Researcher: The target is an Lrp/AsnC family transcriptional regulator from Actinomadura syzygii: MVRAYVLIQVGTGEVLAHRAAIARVDGVVAVSAVVGPYDAIGLVEADTLDGLERITVEGIQAVAGVTRTITCPVRGSGTAIETSHRMTRRTPTEPPATAQTA

The starting design is a 76-residue minibinder: SPSDVVDIEVEFRANEDGDESEEELRNKFADALEDVWEAAQKGLKVRVTIRVTGGEDNPLIQALVSALESYVRALN

Computed backbone of the complex, before any changes:
């Protein structure tokens, strides 16, 4: 099983409408709207690297309105482990980055 | 408890000695998102610290940072 986060740029169309079409592509697990030069992130799963390529090229890129993609493969947790959630002892000393559950 | 927050740090380094390839930048982005996604699945809030060393005008780094920040904001 291989996973990738695909940055997806759409033309001038409505992101919500393109998001639904992208989410229906076989192998796309989730689609989230984002801000910046790209408009969405798709989480993609496949059994093989060839399958991942097929989903992105033949699936996502074939959706009307999709103009560019960047495939960002998940390779391993080694780098993330050095800086990730296993080191949760850190508390913020700066006030502006507070997240609250109301 | 309102203090159940996962702190995730990621650094993008560009061009110059010790800089990372575009492939490595994309991999770091994906691995950071994987950590964020996993924390969200556990019902935890996430705080992401993004550092950029060099390459502040690198288009790939700009796209990765903007998307990551936006993704995290939507979850919290």
């Amino acid at each position: 099983m291989v996973r990738a986060y695909v940055l997806i740029q759409v033309g001038t169309g409505e992101v919500l409408a393109h998001r639904a079409a992208i989410a229906r592509v076989d192998g796309v697990v989730a689609v989230s709207a984002v801000v910046g030069p790209y408009d969405a992130i798709g989480l993609v799963e496949a059994d093989t690297l060839d399958g991942l390529e097929r989903i992105t090229v033949e699936g996502i890129q074939a959706v009307a309105g999709v103009t560019r993609t960047i495939t960002c493969p998940v390779r391993g947790s080694g780098t993330a482990i050095e800086t990730s959630h296993r080191m949760t002892r850190r508390t913020p000393t700066e006030p502006p980055a507070t997240a609250q559950t109301a | 408890s309102p203090s159940d927050v996962v702190d995730i740090e990621v650094e993008f380094r560009a061009n110059e000695d010790g800089d990372e390839s575009e492939e490595e930048l994309r991999n770091k982005f994906a691995d950071a998102l994987e950590d964020v996604w996993e924390a969200a699945q556990k019902g935890l809030k996430v705080r992401v610290t993004i550092r950029v060393t060099g390459g502040e005008d690198n288009p790939l780094i700009q796209a990765l940072v903007s998307a990551l920040e936006s993704y995290v904001r939507a979850l919290n």

Where does it sit?

Modeller: All structures and outcomes here are inferred from computation, not measured. Two binder helices cover the target's strands. On helix 1, R26, F29, A30, L33 and W37 meet a largely hydrophobic surface including target Y5, L7, I41, L43 and C72, while E34 pairs with target R3. Helix 2 lies against target S32, V34, V35 and Y38.

Researcher: Are E23->W, A30->K and K45->Y worth making in the binder?

Modeller: Probably not; binding is predicted to fall sharply, with no reliable pose. E23 had a salt bridge to target R75, A30 fitted against target C72, P73 and V74, and K45 had no steady partner. Lysine may crowd the alanine's site, though the changes aren't separated.

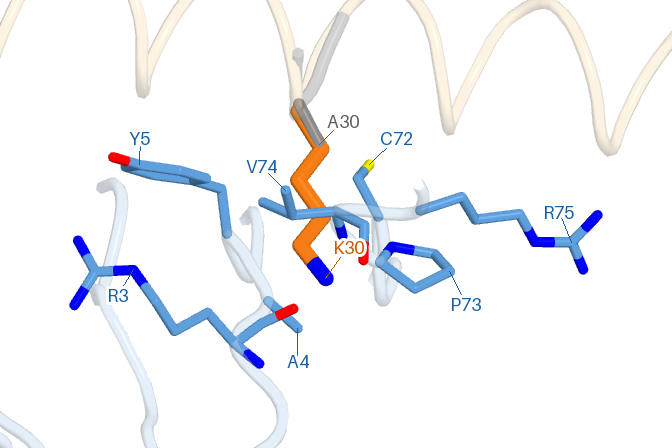
A30->K overlaid on the earlier pose near target C72, P73 and V74, with the old side chain gray, the new orange and the target blue. Here and below, any dashes link polar atoms that lie close in one sampled model; the text follows the consensus of the predictions, so the two can differ.

Researcher: Do R26->H and L33->I leave binding unchanged?

Modeller: No, predicted binding drops steeply, and the binder's placement becomes uncertain. R26 lay on target I70 and C72 and hydrogen-bonded to the T71 backbone; L33 touched target Y5 and I41. Histidine may lack the reach, or isoleucine's branching may fit poorly.

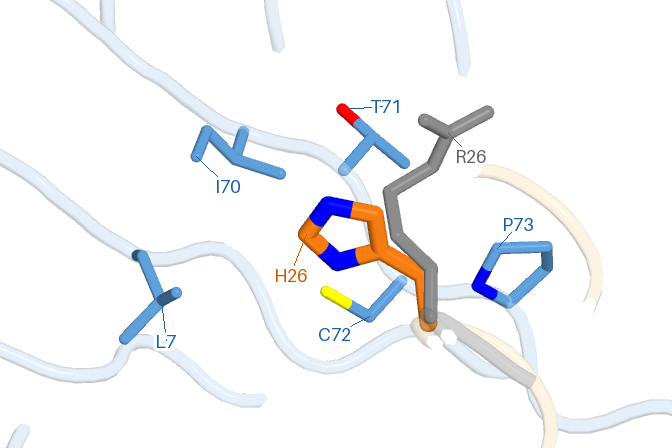
R26->H overlaid on the earlier pose near target I70, T71 and C72.

Researcher: Any benefit from E23->T, D35->E and K45->I?

Modeller: No benefit or harm is predicted. The pose shifts and T23 loses the salt bridge to target R75, suggesting it is dispensable. Position 35 grazes target A80 instead of H85, and 45 stays unengaged. The starting design remains the template, our best so far.

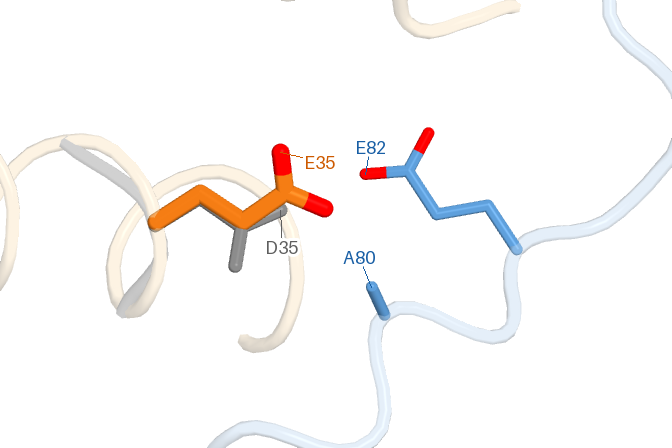
D35->E near target A80 and E82, with the old binder overlaid on the new pose.

Researcher: Would a V5->I, Y71->F variant bind better or worse than the template?

Modeller: Better, by prediction, so it becomes the template. In a shifted pose, I5 on strand 1 brushes target R89 as well as T88. F71 on helix 2 keeps tyrosine's contacts with target S32 and I41. Shedding the hydroxyl may suit that partly nonpolar spot, but either change could be responsible.

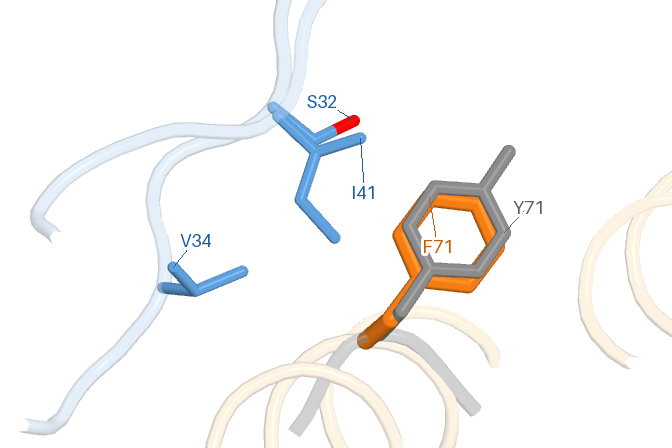
Y71->F beside target S32, V34 and I41.

Researcher: Is binding lost with N27->S, D31->N and R47->L?

Modeller: No, it's predicted to hold, and the template stays. S27 and N31 preserve hydrogen bonds to the backbone of target P73 and R75, respectively. Position 31 leaves target H85, and L47 skims target R90. Binder E9 gains a backbone bond to target R86, without evident payoff.

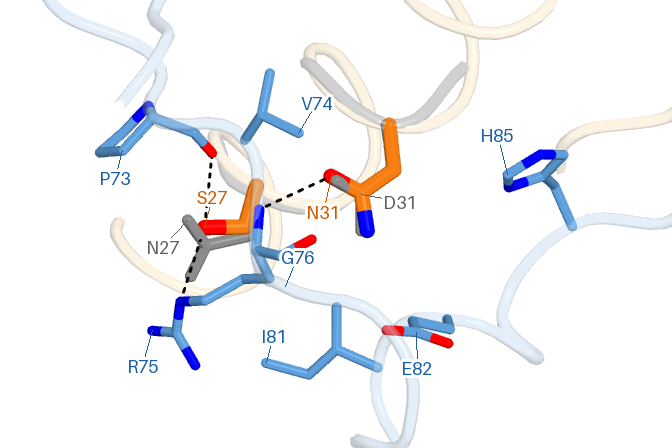
D31->N and N27->S near target P73, R75 and H85.

Researcher: Are R26->K, E34->I and S66->E worth trying?

Modeller: Probably not; a large loss is predicted, with no dependable pose. Isoleucine cannot reproduce E34's salt bridge to target R3 or hydrogen bond to Y5. R26 rested on target I70 and C72, and little S66 bonded to the target's V35 backbone, so those replacements may also hurt.

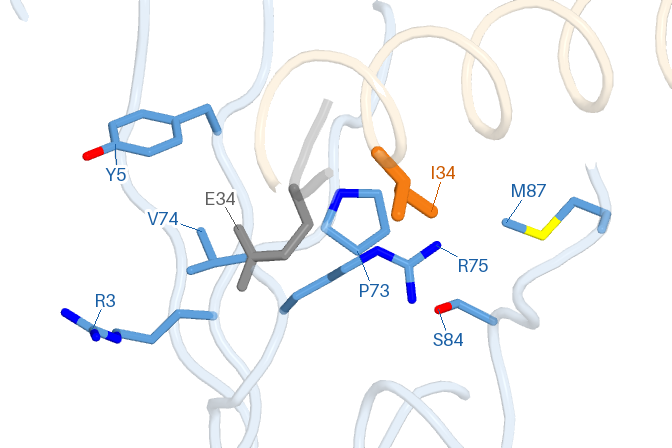
E34->I near target R3, Y5 and V74.

Researcher: Does binding stay the same with N27->V and A67->S?

Modeller: Yes, about the same is expected. V27 gives up hydrogen bonds to target P73 and R75 but lies against R75 and T83. The pose shifts, and binder D31 gains a salt bridge to target R75, perhaps compensating. S67 touches target I41 as alanine did.

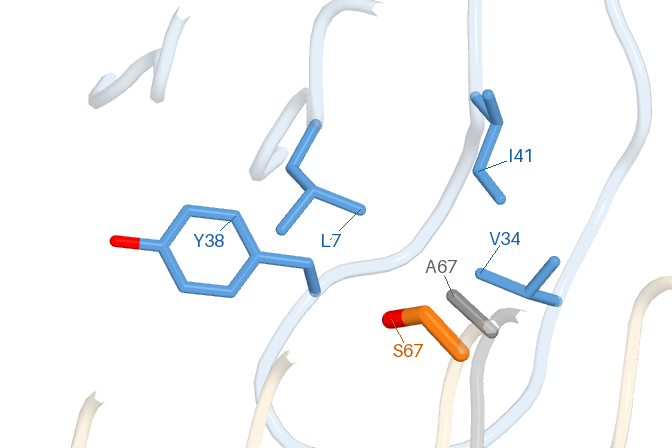
A67->S near target V34, Y38 and I41.

Researcher: Any gain from A30->D, A32->M and F71->Y?

Modeller: None; they're a major predicted liability, leaving no trustworthy pose. Tyrosine already fitted against target S32 and I41 in the starting design, and A32 only grazed target H85. Burying aspartate's charge against target C72, P73 and V74 is my suspect, though methionine isn't cleared.

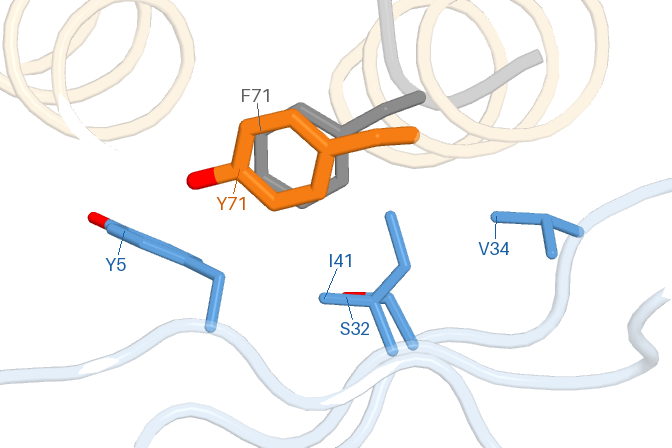
F71->Y overlaid on the earlier pose near target S32 and I41.

Researcher: Suppose I order N27->V, D31->N and A32->V together. Better or worse?

Modeller: Better; predicted binding improves, and this becomes the template. The pose shifts, and V27 trades hydrogen bonds for packing against target P73, T79, I81 and T83. N31 keeps its bond to the target's R75 backbone and adds one to T83, while the larger V32 rests on target H85. The first two changes each appeared in neutral rounds, so V32 or the combination may be what secures this target loop.

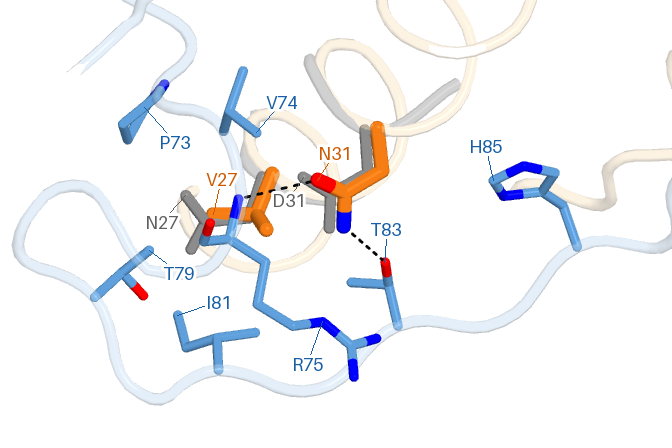
N27->V and D31->N near target R75, I81 and T83.

Researcher: Is it worth adding D4->Q, I5->W and A30->W?

Modeller: Probably not; modelled binding falls heavily, and no convincing pose emerges. D4 had a salt bridge to target R89, which glutamine cannot make, and I5 lay against target R90 and P92. Tryptophan at 30 plausibly overfills the space by target C72, P73 and V74, though this round doesn't isolate it.

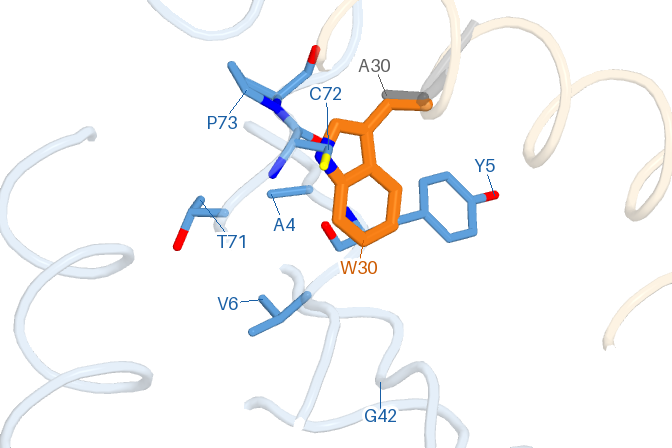
A30->W overlaid on the earlier pose near target Y5, C72 and P73.

Researcher: Do P2->Y and F71->K leave binding as it is?

Modeller: No, predicted binding goes down. Position 2 has no steady contact either way. K71 hydrogen-bonds to target S32 but loses the ring's packing on S32 and I41, probably a poor trade. Binder E9 also loses its salt bridge to target R86.

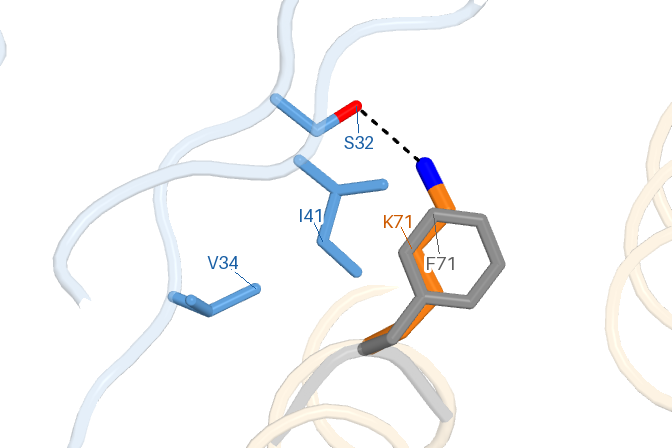
F71->K beside target S32, V34 and I41.

Researcher: Any advantage in W37->R and E38->R?

Modeller: Neither advantage nor penalty is predicted. R37 keeps tryptophan's contact with target L43, loses target A30 and hydrogen-bonds to target Y5. Both arginines approach the like-charged target R3, a cost perhaps offset by binder E23 pairing with target R75.

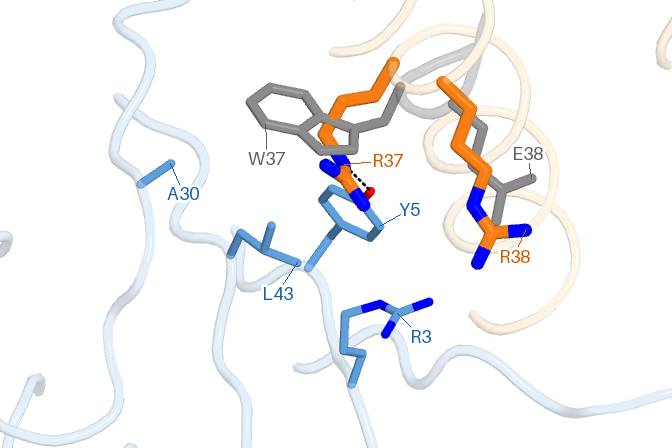
W37->R and E38->R near target R3, Y5 and L43.

Researcher: Would W37->R with R47->E and N58->K bind better or worse?

Modeller: Neither, according to the prediction. R37 lies against target Y5 and L43, and loop position 58 remains unengaged. On strand 2, E47 replaces a like-charge encounter with target R90 with a salt bridge. The contacts don't establish why that brings no gain.

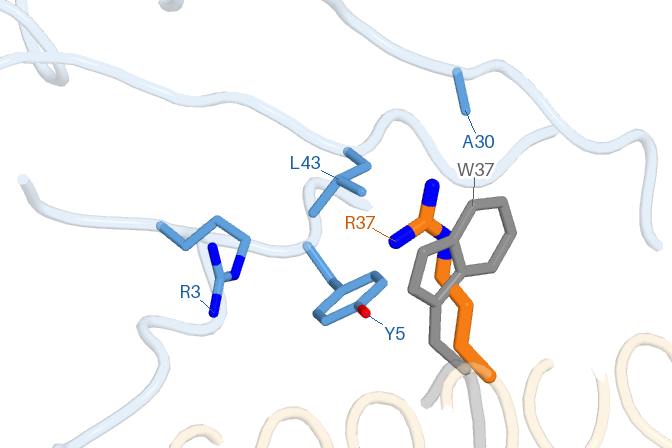
W37->R near target Y5, A30 and L43.

Researcher: Do we lose binding with V27->I, R47->Y and L64->M?

Modeller: No, it's expected to be preserved. I27 keeps target I81 and exchanges valine's other partners for target R75. Y47 removes the positive charge beside target R90 but hardly reaches it, and M64, like leucine, only brushes target C72.

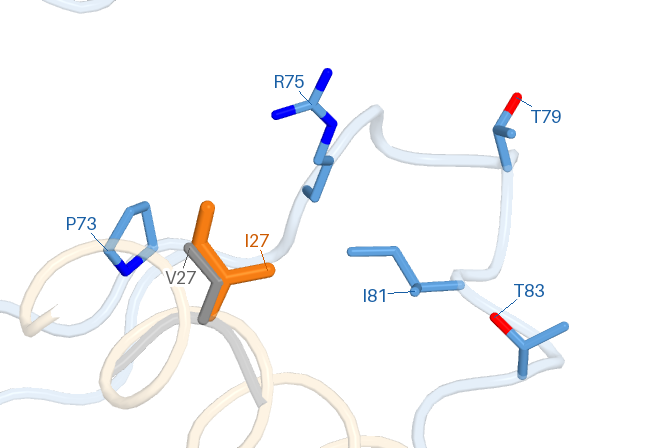
V27->I near target R75, I81 and T83.

Researcher: Are S3->G and K45->R worthwhile?

Modeller: Not for binding; no change is expected. Position 3 just skims target P92 before and after, and 45 still has no lasting partner, so there seems little to gain or lose.

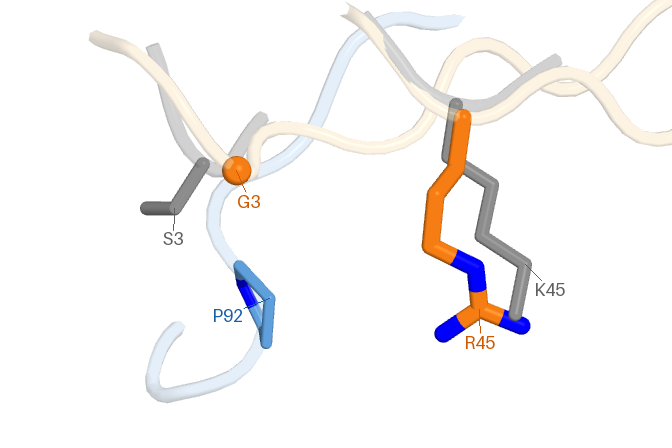
S3->G and K45->R, with target P92.

Researcher: Is binding unchanged by K28->L and W37->R?

Modeller: Yes, essentially, in the prediction. Position 28 moves from target T83 to S84 and H85. R37 again meets target Y5 and L43, its long chain perhaps standing in for part of the tryptophan ring.

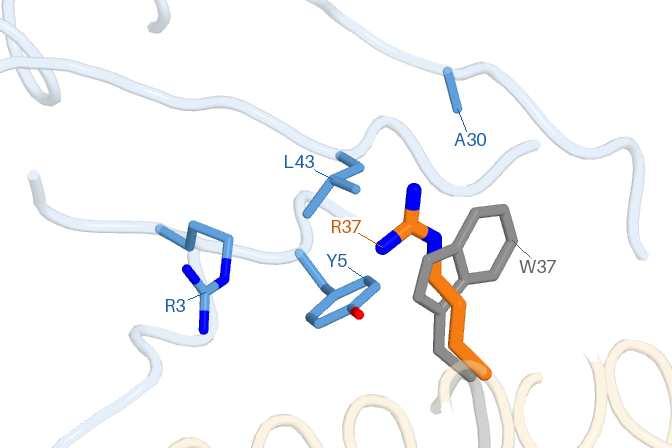
W37->R beside target R3, Y5 and L43.

Researcher: Any benefit from P2->Y, E9->D and S70->F?

Modeller: None; predicted binding declines. The shorter D9 keeps its backbone bond to target R86 but loses the salt bridge and packing. F70 still touches target V34 and V35 but lacks serine's hydrogen bond to the V35 backbone. Either loss could matter, while Y2 merely grazes target P92.

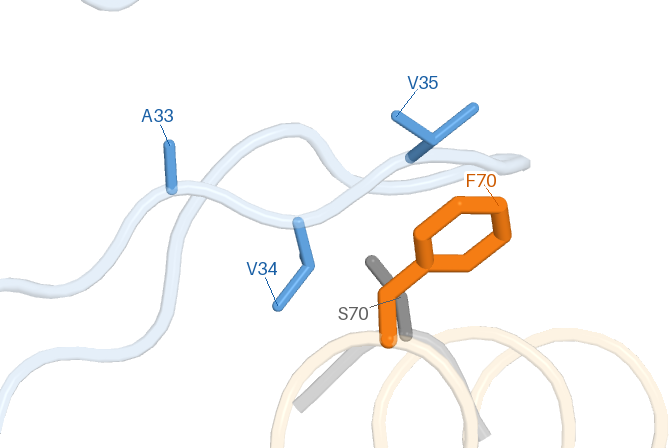
S70->F beside target A33, V34 and V35.

Researcher: Which design comes out best?

Modeller: The template carrying V5->I, N27->V, D31->N, A32->V and Y71->F, which has a confidently modelled interface and better predicted binding than the start: SPSDIVDIEVEFRANEDGDESEEELRVKFANVLEDVWEAAQKGLKVRVTIRVTGGEDNPLIQALVSALESFVRALN

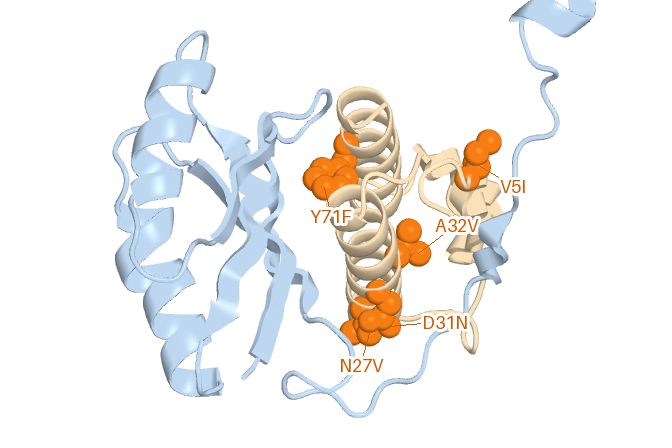
The final complex, with the target pale blue, the binder pale orange and side chains that differ from the start as orange spheres.

Researcher: So what does this target want?

Modeller: The predictions favor a close-fitting helix 1: small A30, hydrophobic F29 and L33, long R26 reaching target T71, and acidic E34 facing target R3. They favor V27, N31 and V32 together against the target's R75 to H85 stretch. On helix 2, the preferred design has serines at 66 and 70 bonding to the target's V35 backbone, and an aromatic ring at 71. Strand 1 pairs with target R86 to R90, with acidic binder D4, D7 and E9 meeting the arginines.

Changes came in groups, so individual roles remain inferences. The predictions argue against bulk or charge at binder position 30, lysine at 71, and combinations that disturb 26, 33, 34 or those serines. Positions 23, 27, 37, 45 and 47 appear more forgiving.